Mutating a minibinder against a bacterial GCN5 family acetyltransferase

Target, a bacterial GCN5 family acetyltransferase: MIELSTERLTIKKLSGLDKARLVELIGDPRVSETLGNVPYPYTDEDAEFWIGIVHSNEFNFNIFHDGLLIGGIGLTPQGDDSCELGYWLGFDYWGKGYATEACHALLVHASIETCFRQVRANVYEGNNASSKVLEKVGFKQIGTGEVFSLSKQKNIPCLHYEYRLPD

Starting minibinder: MRRSYSEVMDEILLFLADLQEERPDLSTEELFEILLEEYPDQPEKDLVNIFAYYVQWPPDEKIEEIRRRRRRRQ

Predicted starting complex, target first:
């Protein structure tokens, strides 16, 4: 069981004790709208299934503050030595530097314990908070793209970021 | 005829997106079970990694790029 510690945070795996809290955090549509294909409404059964999945995933972790679940963070292999970073925080924990702190810790861990050399992250245009997190951590913008947003009924720009891990 | 990890990942992400559009009634667990049945020759570790990515992180741009690339090949 991997556990990382920072000034304010612990990064570790979920347990069954975190189920109700996970439902509470992800059940906020302001949070769930920032995630991929998370069901809405988010149920106890969804959380129970997810907790089981996370234990078998090597690079997917959760963020704890004072023993309380506040978010998630992970790396997804993309092939070769590259991966993609993703994170989320419960709504009440936005704007407090927690995302930057968690990202630093995970990147240090990746540099020591993994064969990854390239970490990518993508940010939709208008999400200035996420761009600032990545830039504070040391990501560099390397390009742009577009994706069609069903909710906005138009193409929206996406900023592509990269962090190179040391050899 | 071995496909690379990234080719398999692209295929699975598209498979999940298309399946979910066609069957919005499927639970997340049911979707995962279908993935396991469809790809029995892929290491379960890789299926879990790709599935967790699909569920948790917004893959919309990646899925659109996969679709664009396939249109260029056809």
């Amino acid at each position: 069981m991997i556990e990382l510690s920072t000034e304010r945070l612990t990064i570790k795996k979920l347990s069954g004790l975190d189920k109700a809290r996970l439902v509470e955090l992800i059940g906020d549509p302001r949070v769930s709208e920032t995630l991929g294909n998370v069901p809405y409404p988010y149920t106890d059964e969804d959380a129970e299934f997810w907790i089981g999945i996370v234990h078998s995933n090597e690079f997917n972790f959760n963020i704890f503050h004072d023993g309380l679940l506040i978010g998630g963070i992970g790396l997804t292999p993309q092939g070769d030595d590259s991966c993609e970073l993703g994170y989320w925080l419960g709504f009440d924990y936005w704007g407090k530097g927690y995302a930057t702190e968690a990202c630093h810790a995970l990147l240090v861990h990746a540099s020591i314990e993994t064969c990854f050399r390239q970490v990518r992250a993508n940010v939709y245009e208008g999400n200035n908070a996420s761009s600032k997190v990545l830039e504070k951590v040391g990501f560099k913008q390397i390009g742009t793209g577009e994706v069609f947003s069903l909710s906005k009924q138009k193409n929206i720009p996406c900023l592509h970021y990269e962090y190179r891990l040391p050899d | 005829m071995r496909r690379s990890y990234s080719e398999v990942m692209d295929e699975i992400l598209l498979f999940l997106a298309d399946l979910q559009e066609e069957r919005p009634d499927l639970s997340t667990e049911e979707l995962f079970e279908i993935l396991l049945e469809e790809y029995p020759d892929q290491p379960e570790k890789d299926l879990v990694n790709i599935f967790a990515y699909y569920v948790q992180w917004p893959p919309d741009e990646k899925i659109e790029e996969i679709r664009r690339r396939r249109r260029r090949r056809q």

Every structure here, and every verdict on whether a mutation helps, hurts or leaves binding alone, comes from computation rather than experiment.

Mutant 1. Y5F/P59Y is a far poorer predicted binder than the starting design, which remains the incumbent. Tyr5, in the binder's first helix, lies against target Pro77 and Gln78 and hydrogen bonds to the Pro77 backbone, while binder Pro59, in a loop, only grazes target Gly36 and Asn37. Phenylalanine removes a hydroxyl at the first site and tyrosine adds bulk at the second. The mutant cannot be placed reliably on the target, so contacts cannot show which mutation is responsible.

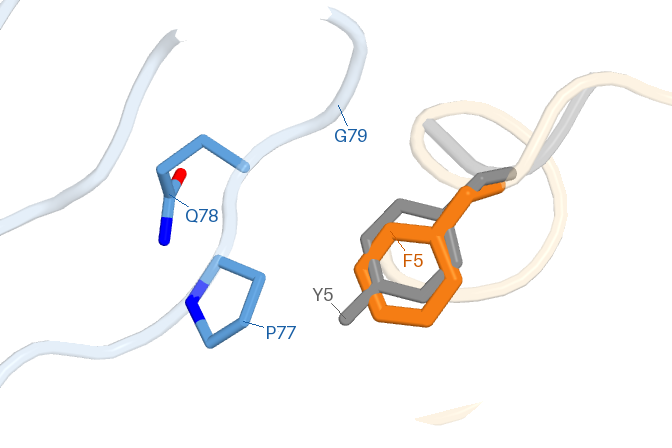
Y5F beside target Pro77, Gln78 and Gly79, with the old side chain gray, the new one orange and target residues blue. Throughout, dashed lines are the polar contacts of just the one model drawn; the text follows the consensus of the predictions, so the two can differ.

Mutant 2. Q20N/E61L/R68Y leaves predicted binding about the same and is not kept. In the binder's fourth helix, Leu61 rests on target Val147, Cys158 and His160 as the glutamate did, but cannot hydrogen bond to His160. Binder residue 20 still just brushes target Asn37, and Tyr68 gives up the arginine's faint contact with target Glu146. The His160 bond therefore looks dispensable.

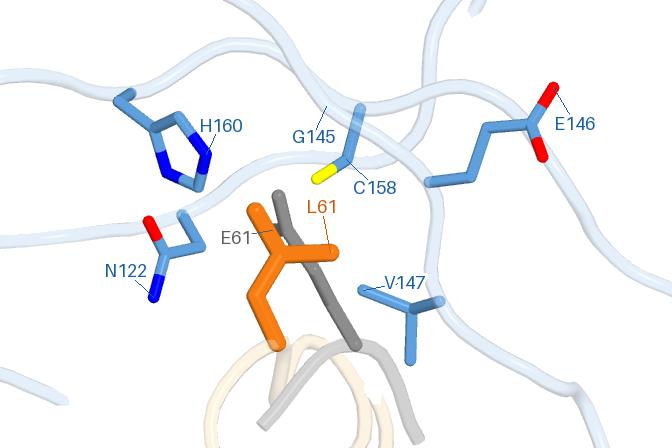
E61L among target Val147, Cys158 and His160.

Mutant 3. Y5R/Y54N is predicted to bind far worse and is discarded. Besides Tyr5, it replaces Tyr54 of the binder's third helix, which leans on target Asn37 and hydrogen bonds to it through the main chain. Two aromatic rings give way to a flexible cation and a small amide, plausibly costing surface contact. With no trustworthy model of the complex, their effects cannot be separated.

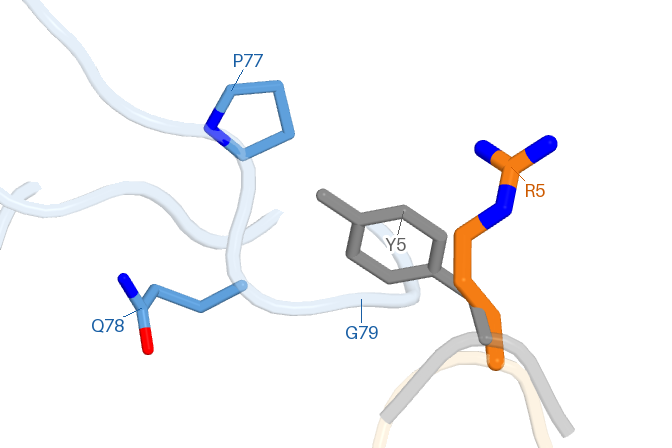
Y5R, superimposed on the starting design's pose, near target Pro77, Gln78 and Gly79.

Mutant 4. A52I/W57F is a better predicted binder and becomes the incumbent. Both positions are in the binder's third helix. Ala52 reaches only target Trp50, whereas the larger, branched isoleucine also meets Val54 and Asn57. Binder Phe57 keeps the tryptophan's contacts with target Gly86 and Tyr87 but lets go of Ile73 and Trp88, and binder Glu61 leaves target His160. Fuller hydrophobic packing at 52 is a plausible source of the gain, though the smaller ring at 57 may also fit more comfortably.

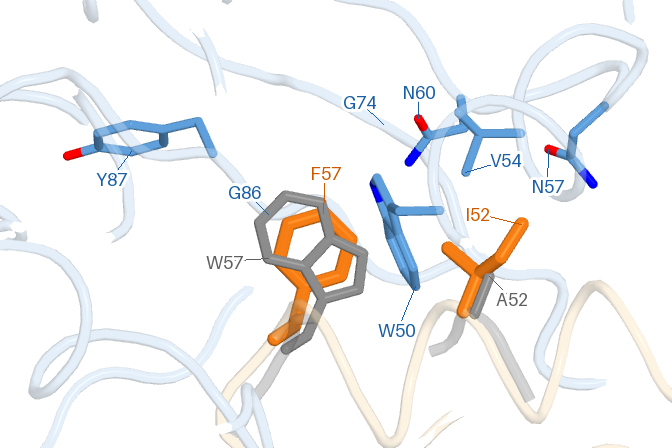
A52I and W57F with target Trp50, Val54, Asn57, Gly86 and Tyr87.

Mutant 5. With P58V, the design is predicted to bind better, and this mutation is carried forward too. Pro58, in the loop after the binder's third helix, only skims target Thr34, Leu35 and Gly36; valine makes a backbone hydrogen bond to target Asn37. Replacing proline frees an amide NH and relaxes the main chain, which may let the loop settle. Elsewhere, binder Thr28 and Gln56 gain hydrogen bonds to target Asp46 and Asn60, respectively, while binder Phe51 leaves target Phe49 and binder Tyr54 loses its backbone pairing with Asn37. The benefit may lie in this wider readjustment.

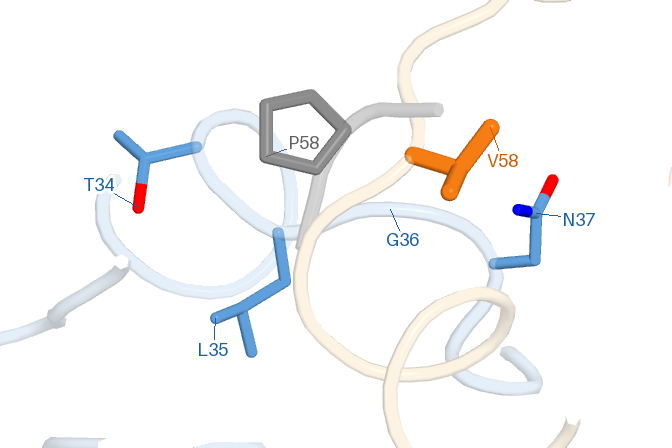
P58V alongside target Thr34, Leu35, Gly36 and Asn37.

Mutant 6. E29K makes no real difference to predicted binding, so the incumbent stands. Either side chain, projecting from the binder's second helix, lies against target Phe49, suggesting that the carbon stem matters more than the charge at its tip. Binder Phe51 returns to Phe49, while binder Thr28 loses a hydrogen bond to target Asp46.

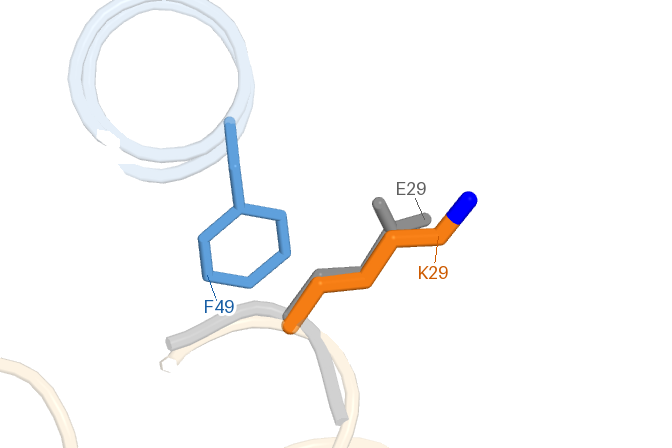
E29K next to target Phe49.

Mutant 7. Y5F/T28M/E29D is predicted to bind about as well as the incumbent and is set aside. Binder Met28 sacrifices the threonine's side-chain hydrogen bond to target Asp46, keeps the backbone one, and spreads over Pro39, Asp46, Phe49 and Trp50. Binder Asp29 still touches Phe49, and binder Phe5 covers target Pro77 as well as Gln78 and Gly79. The contacts do not explain why broader packing brings no gain. Tolerance of Y5F here casts suspicion on P59Y in mutant 1, although the background has changed.

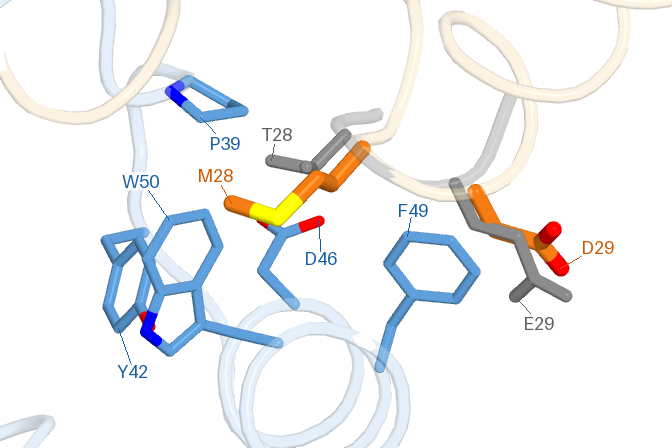
T28M and E29D facing target Pro39, Asp46, Phe49 and Trp50.

Mutant 8. T28L/P59S/K62R is a better predicted binder and takes over as the incumbent. Binder Leu28 covers the same largely hydrophobic target patch as methionine did and retains the backbone bond to Asp46. Binder Ser59 preserves the proline's contact with target Tyr124 and adds a hydrogen bond to it, while binder Arg62 only grazes target Glu84 and Tyr124. Binder Phe51 regains target Phe49, and binder Glu61 loses a hydrogen bond to target Ser149. Leucine, less flexible than methionine, may fill the patch more economically, or the serine may be helping; neither is tested alone.

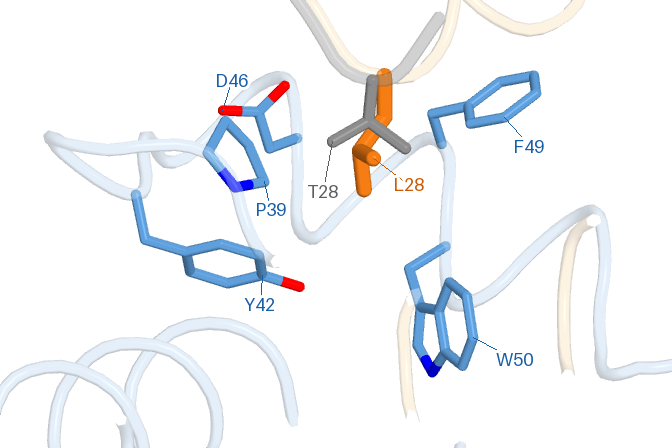
T28L with target Pro39, Tyr42, Asp46, Phe49 and Trp50.

Mutant 9. F51Y/E61S is neither a better nor a poorer predicted binder, and it is not adopted. Binder Tyr51 sits on target Phe49 and Ile53 just as phenylalanine does, so the hydroxyl seems to add little. The short binder Ser61 keeps target Val147 but no longer reaches Tyr124 or Ser149. New contacts from binder Gln56 to target Trp88 and from binder Arg68 to target Asn155 may compensate.

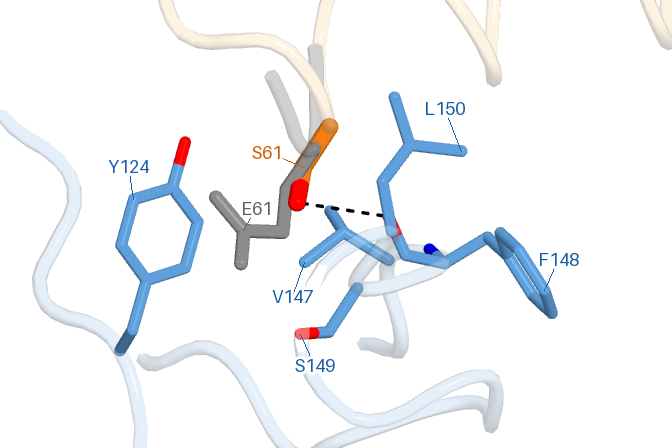
E61S near target Tyr124, Val147 and Ser149.

Mutant 10. Predicted binding holds steady with R62M, and the incumbent stays. Like arginine, methionine in the binder's fourth helix makes only glancing contact with target Glu84 and Tyr124, so the positive charge apparently earns little from that glutamate. The hydrogen bond between binder Ser59 and Tyr124 also disappears without evident cost.

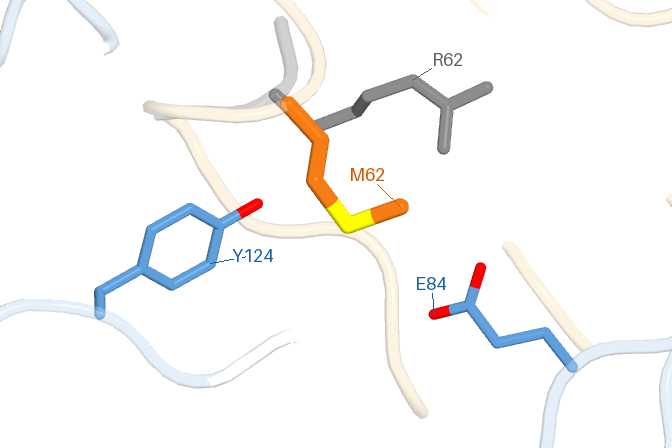
R62M beside target Glu84 and Tyr124.

Mutant 11. Y54H is an equally good predicted binder, near enough, and does not displace the incumbent. Binder His54 still lays a ring against target Asn37 and adds side-chain and backbone-to-backbone hydrogen bonds to it. Binder Gln56 and Arg62 pick up target Trp88 and Gln78, respectively, but binder Val58 loses its bond to Asn37. Extra hydrogen bonds need not pay, perhaps because polar groups must shed water to form them.

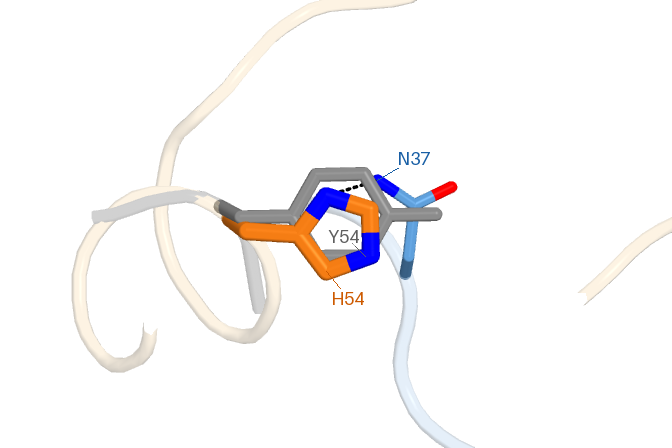
Y54H against target Asn37.

Mutant 12. L26F/R68Y is predicted to bind much as before and is dropped. Binder loop residue 26 scarcely reaches target Pro39 with either side chain, and binder Tyr68 loses the arginine's contact with target Phe148 without finding a steady partner. Binder Glu65 gains target Val147, while Phe51 and Ser59 lose their contact with target Phe49 and bond to target Tyr124, respectively. Aromatic bulk at these margins seems to buy nothing.

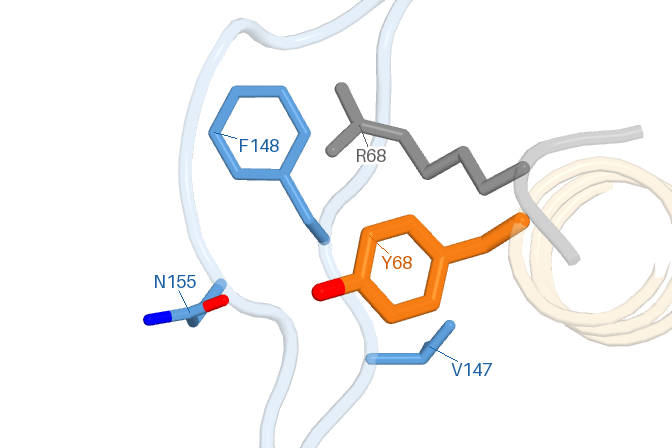
R68Y near target Val147, Phe148 and Asn155.

Mutant 13. F57H/E64K/E65Y is a poorer predicted binder, leaving the incumbent in place. Binder His57, smaller and more polar than phenylalanine, keeps target Gly86 but loses Tyr87. In the binder's fourth helix, Glu64 rests on target Phe148 and Leu150, whereas lysine hardly reaches Phe148, and Tyr65 makes no lasting contact. Binder Gln56, Val58 and Ser59 lose hydrogen bonds, although Tyr54 and Val55 gain backbone pairings. Weaker packing at 57 or 64 is a reasonable explanation, but the mutations are not separated.

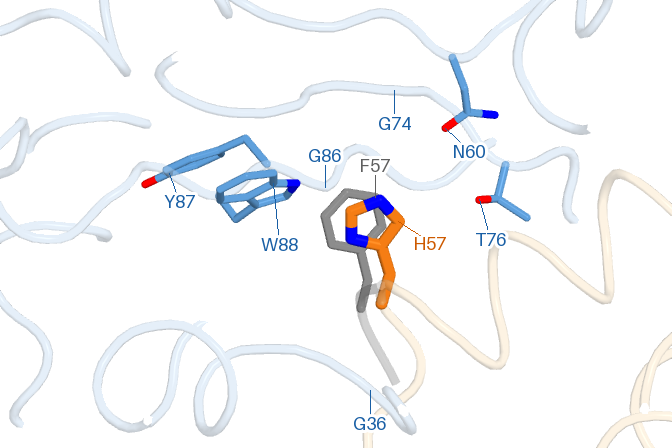
F57H with target Gly86, Tyr87 and Trp88.

Mutant 14. R68M has no appreciable effect on predicted binding and is not retained. Binder Met68 only brushes target Phe148, on which the arginine rests, and the bond from binder Ser59 to target Tyr124 lapses again. Together with the tyrosine mutants, this suggests that position 68 contributes little.

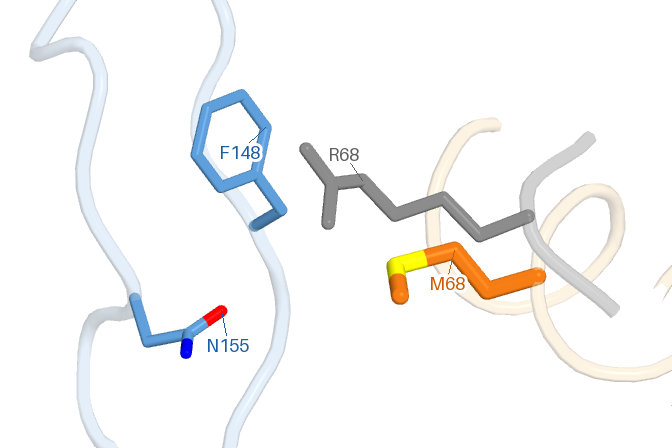
R68M by target Phe148 and Asn155.

Mutant 15. R62V is predicted to bind about the same, so the incumbent is unchanged. The short binder Val62 loses the faint contact with target Glu84 and still grazes Tyr124. Since neither length nor charge appears necessary here, K62R is unlikely to have driven the gain in mutant 8.

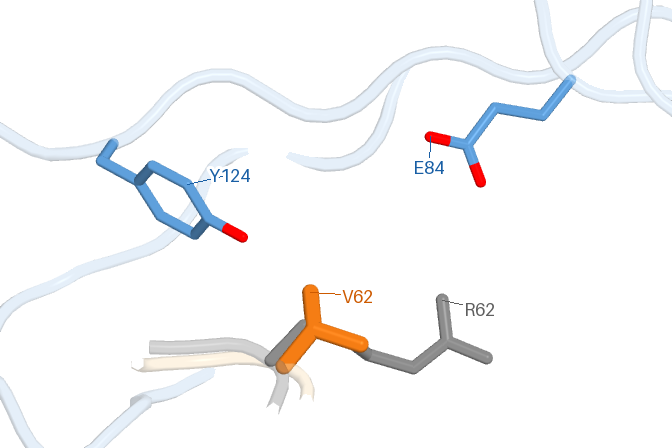
R62V near target Glu84 and Tyr124.

The best design is mutant 8, which carries T28L/A52I/W57F/P58V/P59S/K62R. It has a confidently modelled interface and is predicted to bind far better than the starting design.

Final sequence: MRRSYSEVMDEILLFLADLQEERPDLSLEELFEILLEEYPDQPEKDLVNIFIYYVQFVSDERIEEIRRRRRRRQ

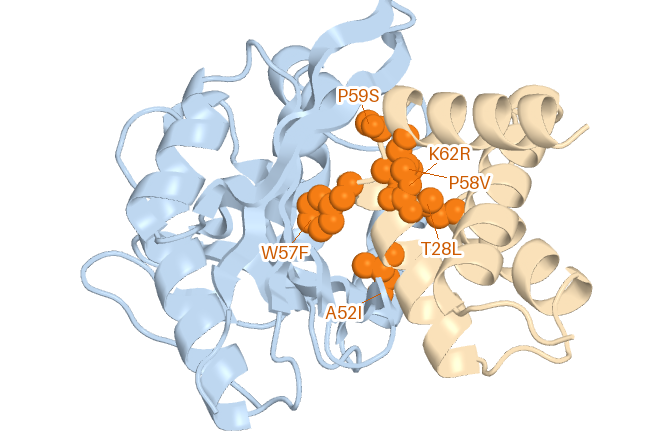
The whole final complex, with the target pale blue, the binder pale orange and side chains that differ from the start as orange spheres.

The predictions favor a binder that covers the target's Phe49, Trp50, Ile53 and Val54 with hydrophobic side chains: leucine at binder position 28, isoleucine at 52 and aromatic rings at 32 and 51. They also favor phenylalanine at 57 against target Gly86 and Tyr87, though the preferences at 28, 52 and 57 all rest on combined mutations.

Polar recognition in the model comes from the main chain of binder residues 54 to 58 meeting target Gly36 and Asn37, supported by binder Tyr53 bonding to target Glu84 and binder Gln56 to target Asn60 and Trp88. Valine over proline at 58 is the one predicted gain traced to a single mutation. Rings at 5 and 54, a small residue at 59 and glutamate at 64 are the cautious choices, while binder positions 29, 61, 62 and 68 tolerate varied chemistry and offer little predicted reward. The substitutions to avoid, each suspect only as part of a combination, are arginine at 5, asparagine at 54, histidine at 57, tyrosine at 59 or 65, and lysine at 64.